# Editing a minibinder against a DUF1847 protein

Our target was a DUF1847 domain-containing protein from Bacillota, possibly just one domain of it. The site was a largely helical surface, rich in aromatic and aliphatic side chains.

Target sequence: MKCAYCALKMECSKKGRDCHGGTLELPEYKKPEVRPFVTYSAFLQHVYGNNLTRLQELIFIGLMMGHKQLGLVYCAGLHREGQLMIEALSPYFDVKAVCCGHCRAPGGDFQIDHHRKFDLYARDDCKMVDALNATDSPMHVSIGLCIEQDVLFNQYSQVPVTNFAVADWVLGHHPLSVVNTVYQKQKYL

The binder had 64 residues, forming two helices joined by a loop.

Starting sequence: DSEDEKELKKLKKEMIELAQEIGELIMEEGDDGEPSEEVKEKFEEAMRIMREMSAVSERIRRGR

Structure prediction before any mutation:
């Protein structure tokens, strides 16, 4: 895949050119539970794109989909932001929130222990996922999970996940900014 | 306080109903053009209600 340096100059996005030479069959997008989500998302992003925050998009998508609950997981180090997010979402949804520390890890909240290298031990670190999967929430939101928990939460969630923020304490939870300048790359890479 | 909580419940019901109306209209009209004026007007109303809900919710939070 060469999309970042493609000689076709984005003809796929503007002119519908298929780089794979065939018709892409997307049967999952035709399912009754998925089709509205795709359509509502297209409406919000193509018509109101830069005029809505991600939080506004999250709220409107949930309301238009008829969602009554919303699952939320947040990092223990971001408990203040987690509280603020719960407060912002609670007027619209029954927020089912869990802290990443809900999974009891050996040695305390932020102690890293790499002795757990098997799936059985990873399941013990994913008890936050199990707690949210036991709710009736049709979507989960993650806020500031560490890289291991972020990956495992996305892998084991039984419903769609949106990653609202990821943990990057060096870059204020905006890890993409590391590639913005030569200075940032030299200092943080 | 109790009045703000009653107002928030009223706004929530209005918002849910309006959001579902918008969703239904979007699905009926299709996605191959500019949204109708009716959809645009309803969405602007939904944004207004959201601002009101945010303001009421903040008053409730500060009053605790």
């Amino acid at each position: 895949m060469k999309c970042a340096y493609c000689a076709l100059k984005m003809e796929c996005s503007k002119k519908g050119r298929d780089c794979h030479g065939g018709t892409l069959e997307l049967p999952e997008y035709k399912k009754p539970e998925v089709r509205p989500f795709v359509t509502y998302s297209a409406f919000l992003q193509h018509v109101y794109g830069n005029n809505l925050t991600r939080l506004q998009e999250l709220i409107f998508i949930g309301l238009m989909m008829g969602h009554k609950q919303l699952g939320l997981v947040y990092c223990a180090g971001l408990h203040r932001e987690g509280q603020l997010m719960i407060e912002a979402l609670s007027p619209y949804f029954d927020v089912k929130a869990v802290c990443c520390g809900h999974c009891r890890a050996p040695g305390g909240d932020f102690q890293i222990d790499h002795h757990r290298k098997f799936d059985l031990y990873a399941r013990d670190d994913c008890k936050m996922v199990d707690a949210l999967n036991a709710t009736d929430s049709p979507m989960h939101v993650s806020i500031g999970l560490c890289i291991e928990q972020d990956v495992l939460f996305n892998q084991y969630s039984q419903v769609p996940v949106t990653n609202f923020a990821v943990a990057d304490w060096v870059l204020g939870h905006h890890p993409l900014s590391v590639v913005n300048t030569v200075y940032q790359k030299q200092k943080y890479l | 306080d109790s009045e703000d909580e009653k107002e928030l419940k009223k706004l929530k019901k209005e918002m849910i109903e309006l959001a579902q109306e918008i969703g239904e209209l979007i699905m009926e009209e299709g996605d191959d053009g500019e949204p109708s004026e009716e959809v645009k007007e309803k969405f602007e109303e939904a944004m207004r209600i959201m601002r009101e809900m945010s303001a009421v919710s903040e008053r409730i939070r500060r009053g605790r």

Every structure and outcome here was computed, and no affinity was measured. Each mutant was compared with the parent, meaning the best design up to that point. Edits always name binder positions. Both chains happened to have an F43, so watch whose is meant.

## 1. A46S

We began in the second helix, where A46 rested against the target's F60. The A46S variant was predicted to perform on par with the parent, which stayed in place. Serine kept the contact, probably because it is nearly as small as alanine.

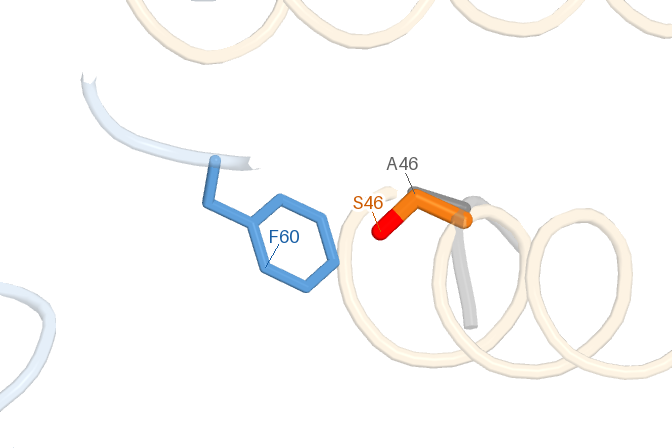
A46S beside the target's F60, with the old side chain gray, the new one orange and target residues blue. These views use one predicted model apiece and draw its polar contacts as dashes; the discussion ignores those that don't recur across predictions.

## 2. F43I

The binder's F43, also in the second helix, lay among the target's F43, L44, Y48, L52 and F60. In the model, F43I seemed unfavorable to binding and was dropped. Isoleucine picked up the target's V47 but lost its F43 and L52. A branched chain presumably filled this broad patch less well than a flat ring.

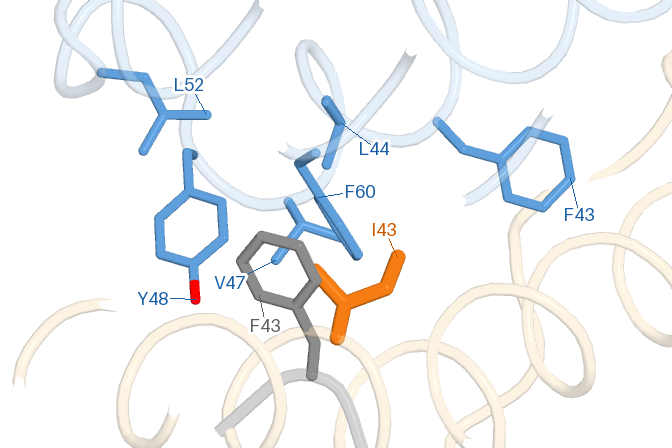
F43I with the target's F43, L44, V47, Y48, L52 and F60.

## 3. S57V

Farther along that helix, S57 only grazed the target's E87 and P91. Think of S57V as a neutral edit for predicted binding; it was not kept. Valine settled against P91, while the binder's R61 lost its packing on the target's E87, so the changes may have canceled.

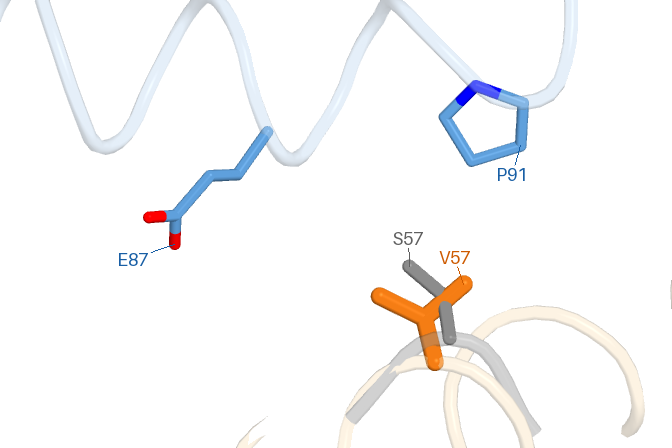
S57V with the target's E87 and P91.

## 4. G23L

In the first helix, G23 made glancing contact with the target's Y40 and M64. When G23L was introduced, predicted binding was greatly weakened. Leucine met the target's P36, and the binder's M27 came away from both P36 and Y40. Glycine had probably allowed a close approach that the bulkier residue blocked.

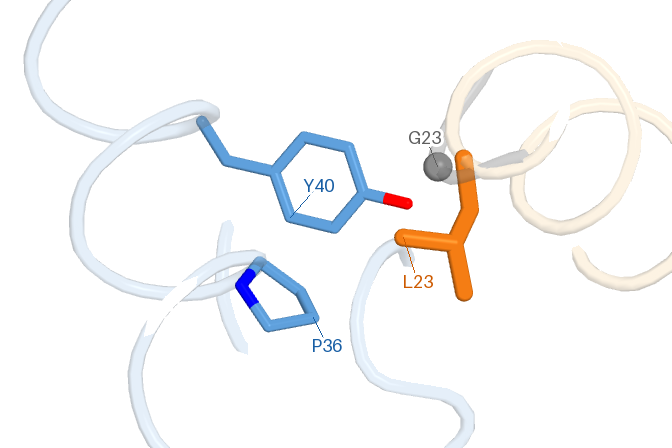
G23L with the target's P36 and Y40, the old binder overlaid on the new pose.

## 5. M15H

Earlier in that helix, M15 leaned on the target's F60 and L63. Carrying M15H, the binder was predicted to interact far more weakly than the parent. No reliable bound arrangement emerged, leaving no contacts to interpret. A rigid, polar ring plausibly suited this greasy surface poorly.

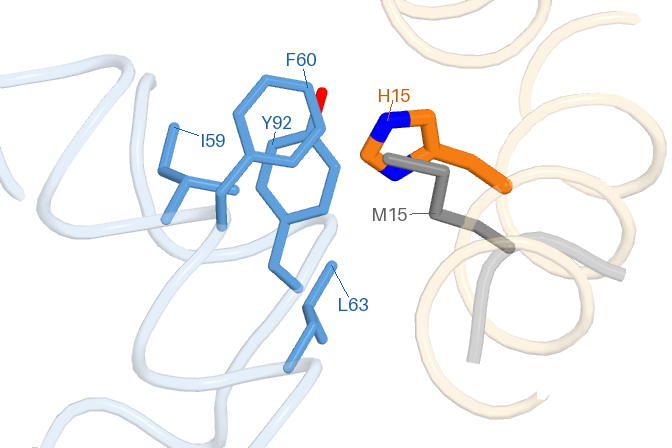
M15H with the target's I59, F60, L63 and Y92.

## 6. F43V

We returned to the binder's F43 and the hydrophobic patch around the target's L44, Y48 and F60. The F43V variant performed worse than the parent in the prediction. Valine still touched the target's F43, Y48 and F60, but lost L44 and L52. As with isoleucine, being hydrophobic was apparently not enough without the ring's reach.

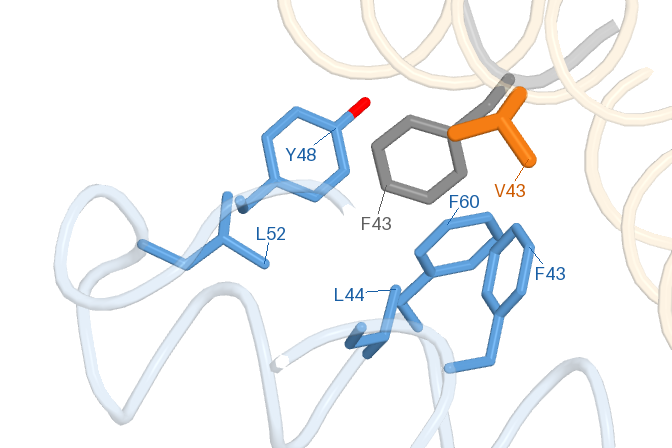
F43V with the target's F43, L44, Y48, L52 and F60.

## 7. A46V

Next came A46 again, facing the target's F60. It seemed that A46V, placed in the parent, was highly unfavorable to computed binding. The complex could not be modelled with confidence. Since serine had been tolerated, the likeliest trouble was valine's branched bulk in a tight space.

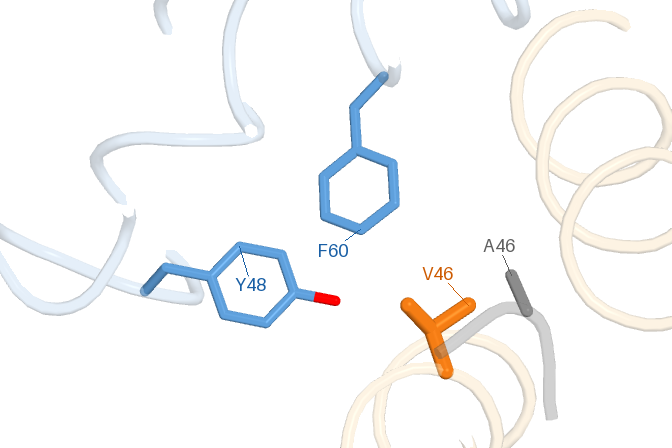
A46V with the target's Y48 and F60.

## 8. E24D

E24, in the first helix, just brushed the target's Y40. Think of E24D as making no real difference to predicted binding, so the parent stood. Aspartate kept the charge and the faint contact, suggesting that side-chain length mattered little at this edge.

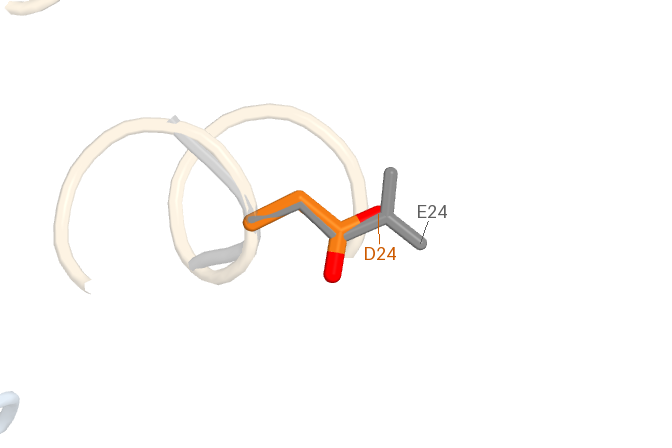
E24D, with no target residue near enough to be drawn.

## 9. M47A

In the second helix, M47 reached the target's L52 and F60. With M47A introduced, modelled binding fell sharply. There was no dependable pose to inspect, but cutting methionine back to a methyl group probably left a gap in the hydrophobic center.

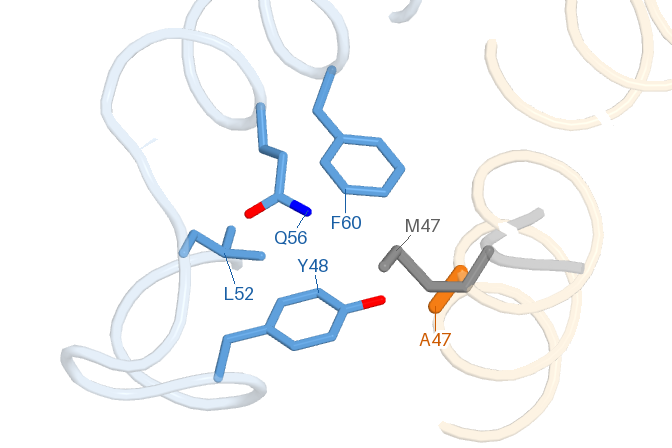
M47A with the target's Y48, L52, Q56 and F60.

## 10. M27Y

Near the end of the first helix, M27 stretched across the target's R35, P36, T39 and Y40. Carrying M27Y, the binder formed a weaker predicted interaction than the parent. Tyrosine retained only R35. Its stiff ring probably could not follow the surface as flexible methionine had.

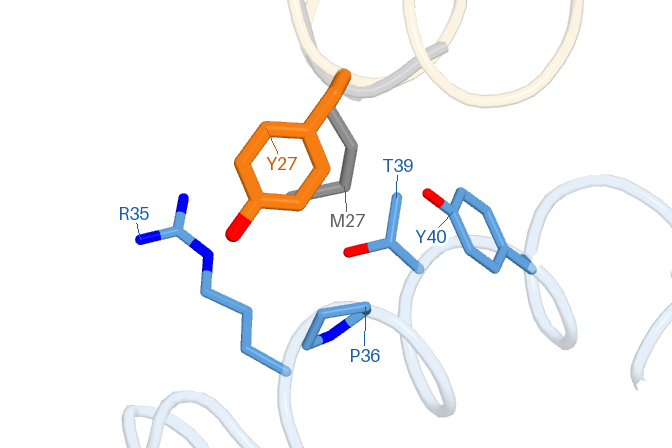
M27Y with the target's R35, P36, T39 and Y40.

## 11. M50I

M50, in the second helix, nestled against the target's I59, F60 and Y92. The M50I variant was predicted to perform far worse than the parent. Isoleucine held F60 and Y92 but lost I59. Branching near the backbone and a shorter reach may both have spoiled the fit.

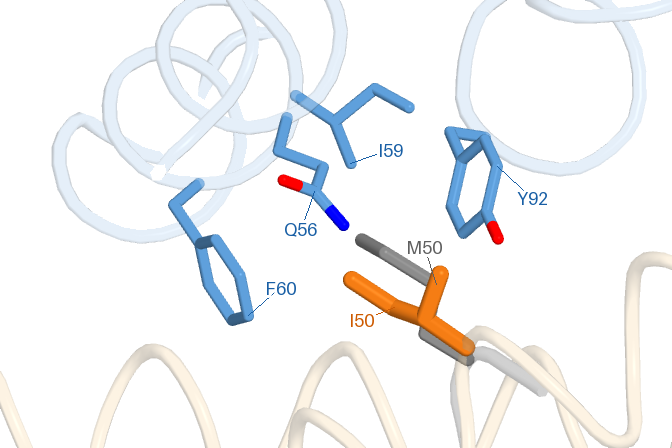
M50I with the target's Q56, I59, F60 and Y92.

## 12. G30A

G30 sat in the connecting loop, with no lasting contact to the target. G30A appeared favorable to predicted binding, and this mutant became the parent.

Alanine itself only skimmed the target's R35 and T39. Nearby, the binder's I26 gained packing on the target's Y40, and its P35 on the target's H46. Both contacts had also appeared in mutants that brought no gain, so they hardly explained the result. Alanine, being less flexible than glycine, may have steadied the loop.

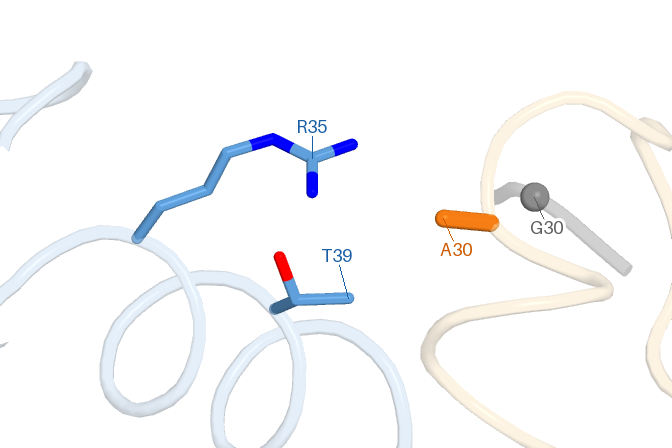
G30A with the target's R35 and T39.

## 13. K12E

In the new parent, K12 of the first helix lay against the target's P91. When K12E was introduced, predicted binding was essentially unchanged, and the edit was left behind. Glutamate touched P91 too, suggesting that charge mattered little there. Elsewhere, the binder's D31 formed a salt bridge with the target's R35, while its M53 slipped off P91.

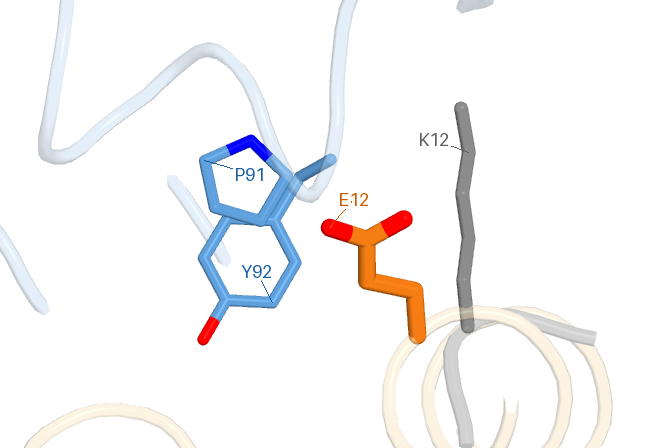
K12E with the target's P91 and Y92.

## 14. M53Y

That same M53, in the second helix, packed against the target's P91 and Y92. Carrying M53Y, the binder was expected to interact much more weakly than the parent. Tyrosine kept P91 but lost Y92, perhaps because its ring was too wide and rigid to lie against both.

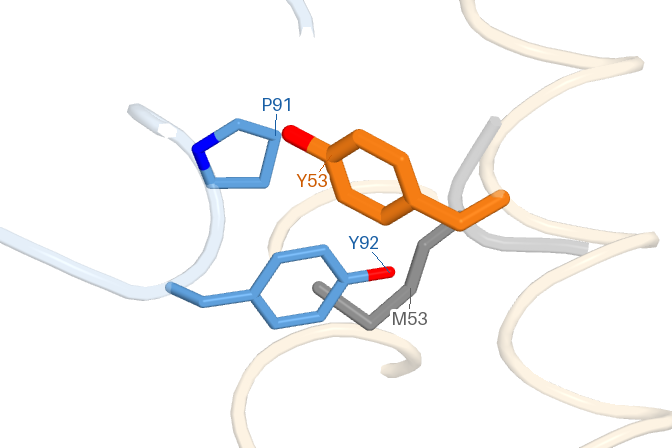
M53Y with the target's P91 and Y92.

## 15. A19M

A19, midway along the first helix, touched the target's L63. The A19M variant was predicted to outperform the parent and replaced it, with G30A retained.

Methionine kept L63 and extended to the target's F60 and M64, and the binder's I22 also met M64. There were losses: the binder's V39 and F43 left the target's F43, and its E34 lost a hydrogen bond to the target's H46. Filling spare hydrophobic space apparently outweighed them.

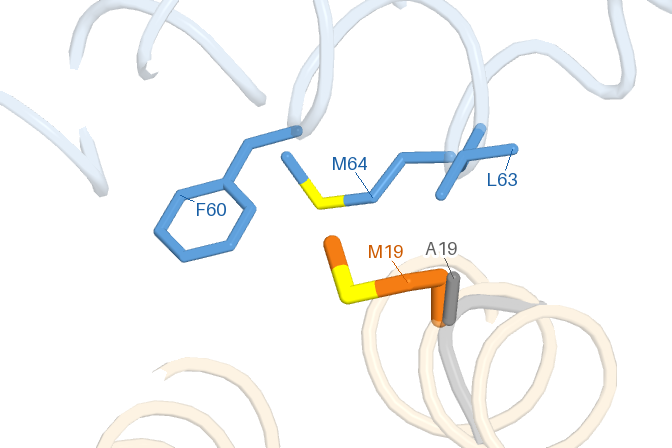
A19M with the target's F60, L63 and M64.

## 16. A46G

In this parent, A46 still rested on the target's F60. A46G seemed inconsequential for predicted binding and was not adopted. Glycine scarcely reached F60, so the methyl contact apparently added little. Taken with serine and valine, this suggested that staying small was what counted.

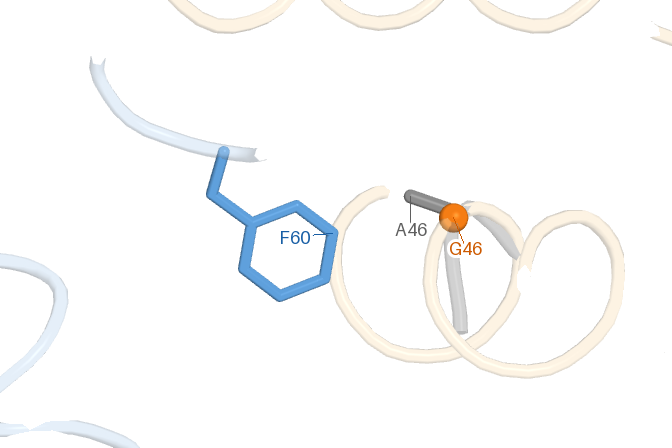
A46G with the target's F60.

## What this target wanted

The best design was the starting binder with A19M+G30A. It was predicted to bind better than the start, with a confidently modelled interface.

Final sequence: DSEDEKELKKLKKEMIELMQEIGELIMEEADDGEPSEEVKEKFEEAMRIMREMSAVSERIRRGR

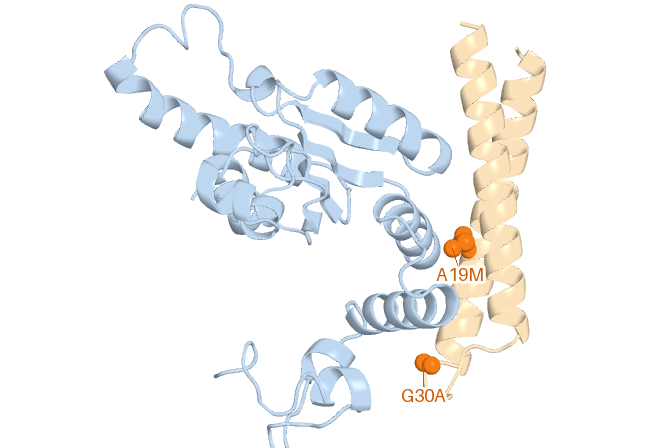
The final complex, with the target pale blue, the binder pale orange and the side chains changed from the start as orange spheres.

The predictions favored a hydrophobic core around the target's F60, supplied by the binder's M15, M19, F43, M47 and M50. Binder position 43 did best with an aromatic ring, and the others with long, flexible methionine. On the flanks, methionine was again preferred over tyrosine, at binder position 27 against the target's R35 to Y40 stretch, and at 53 against its P91 and Y92.

Other binder positions called for small residues: glycine at 23, and alanine, serine or glycine at 46. The loop favored alanine over glycine at 30, while peripheral positions 12, 24 and 57 tolerated the edits tried.

The predictions argued against shortening or branching the core side chains, replacing these methionines with rigid rings, and crowding the tight spots. Added bulk paid off at binder position 19, where nonpolar target surface lay within reach.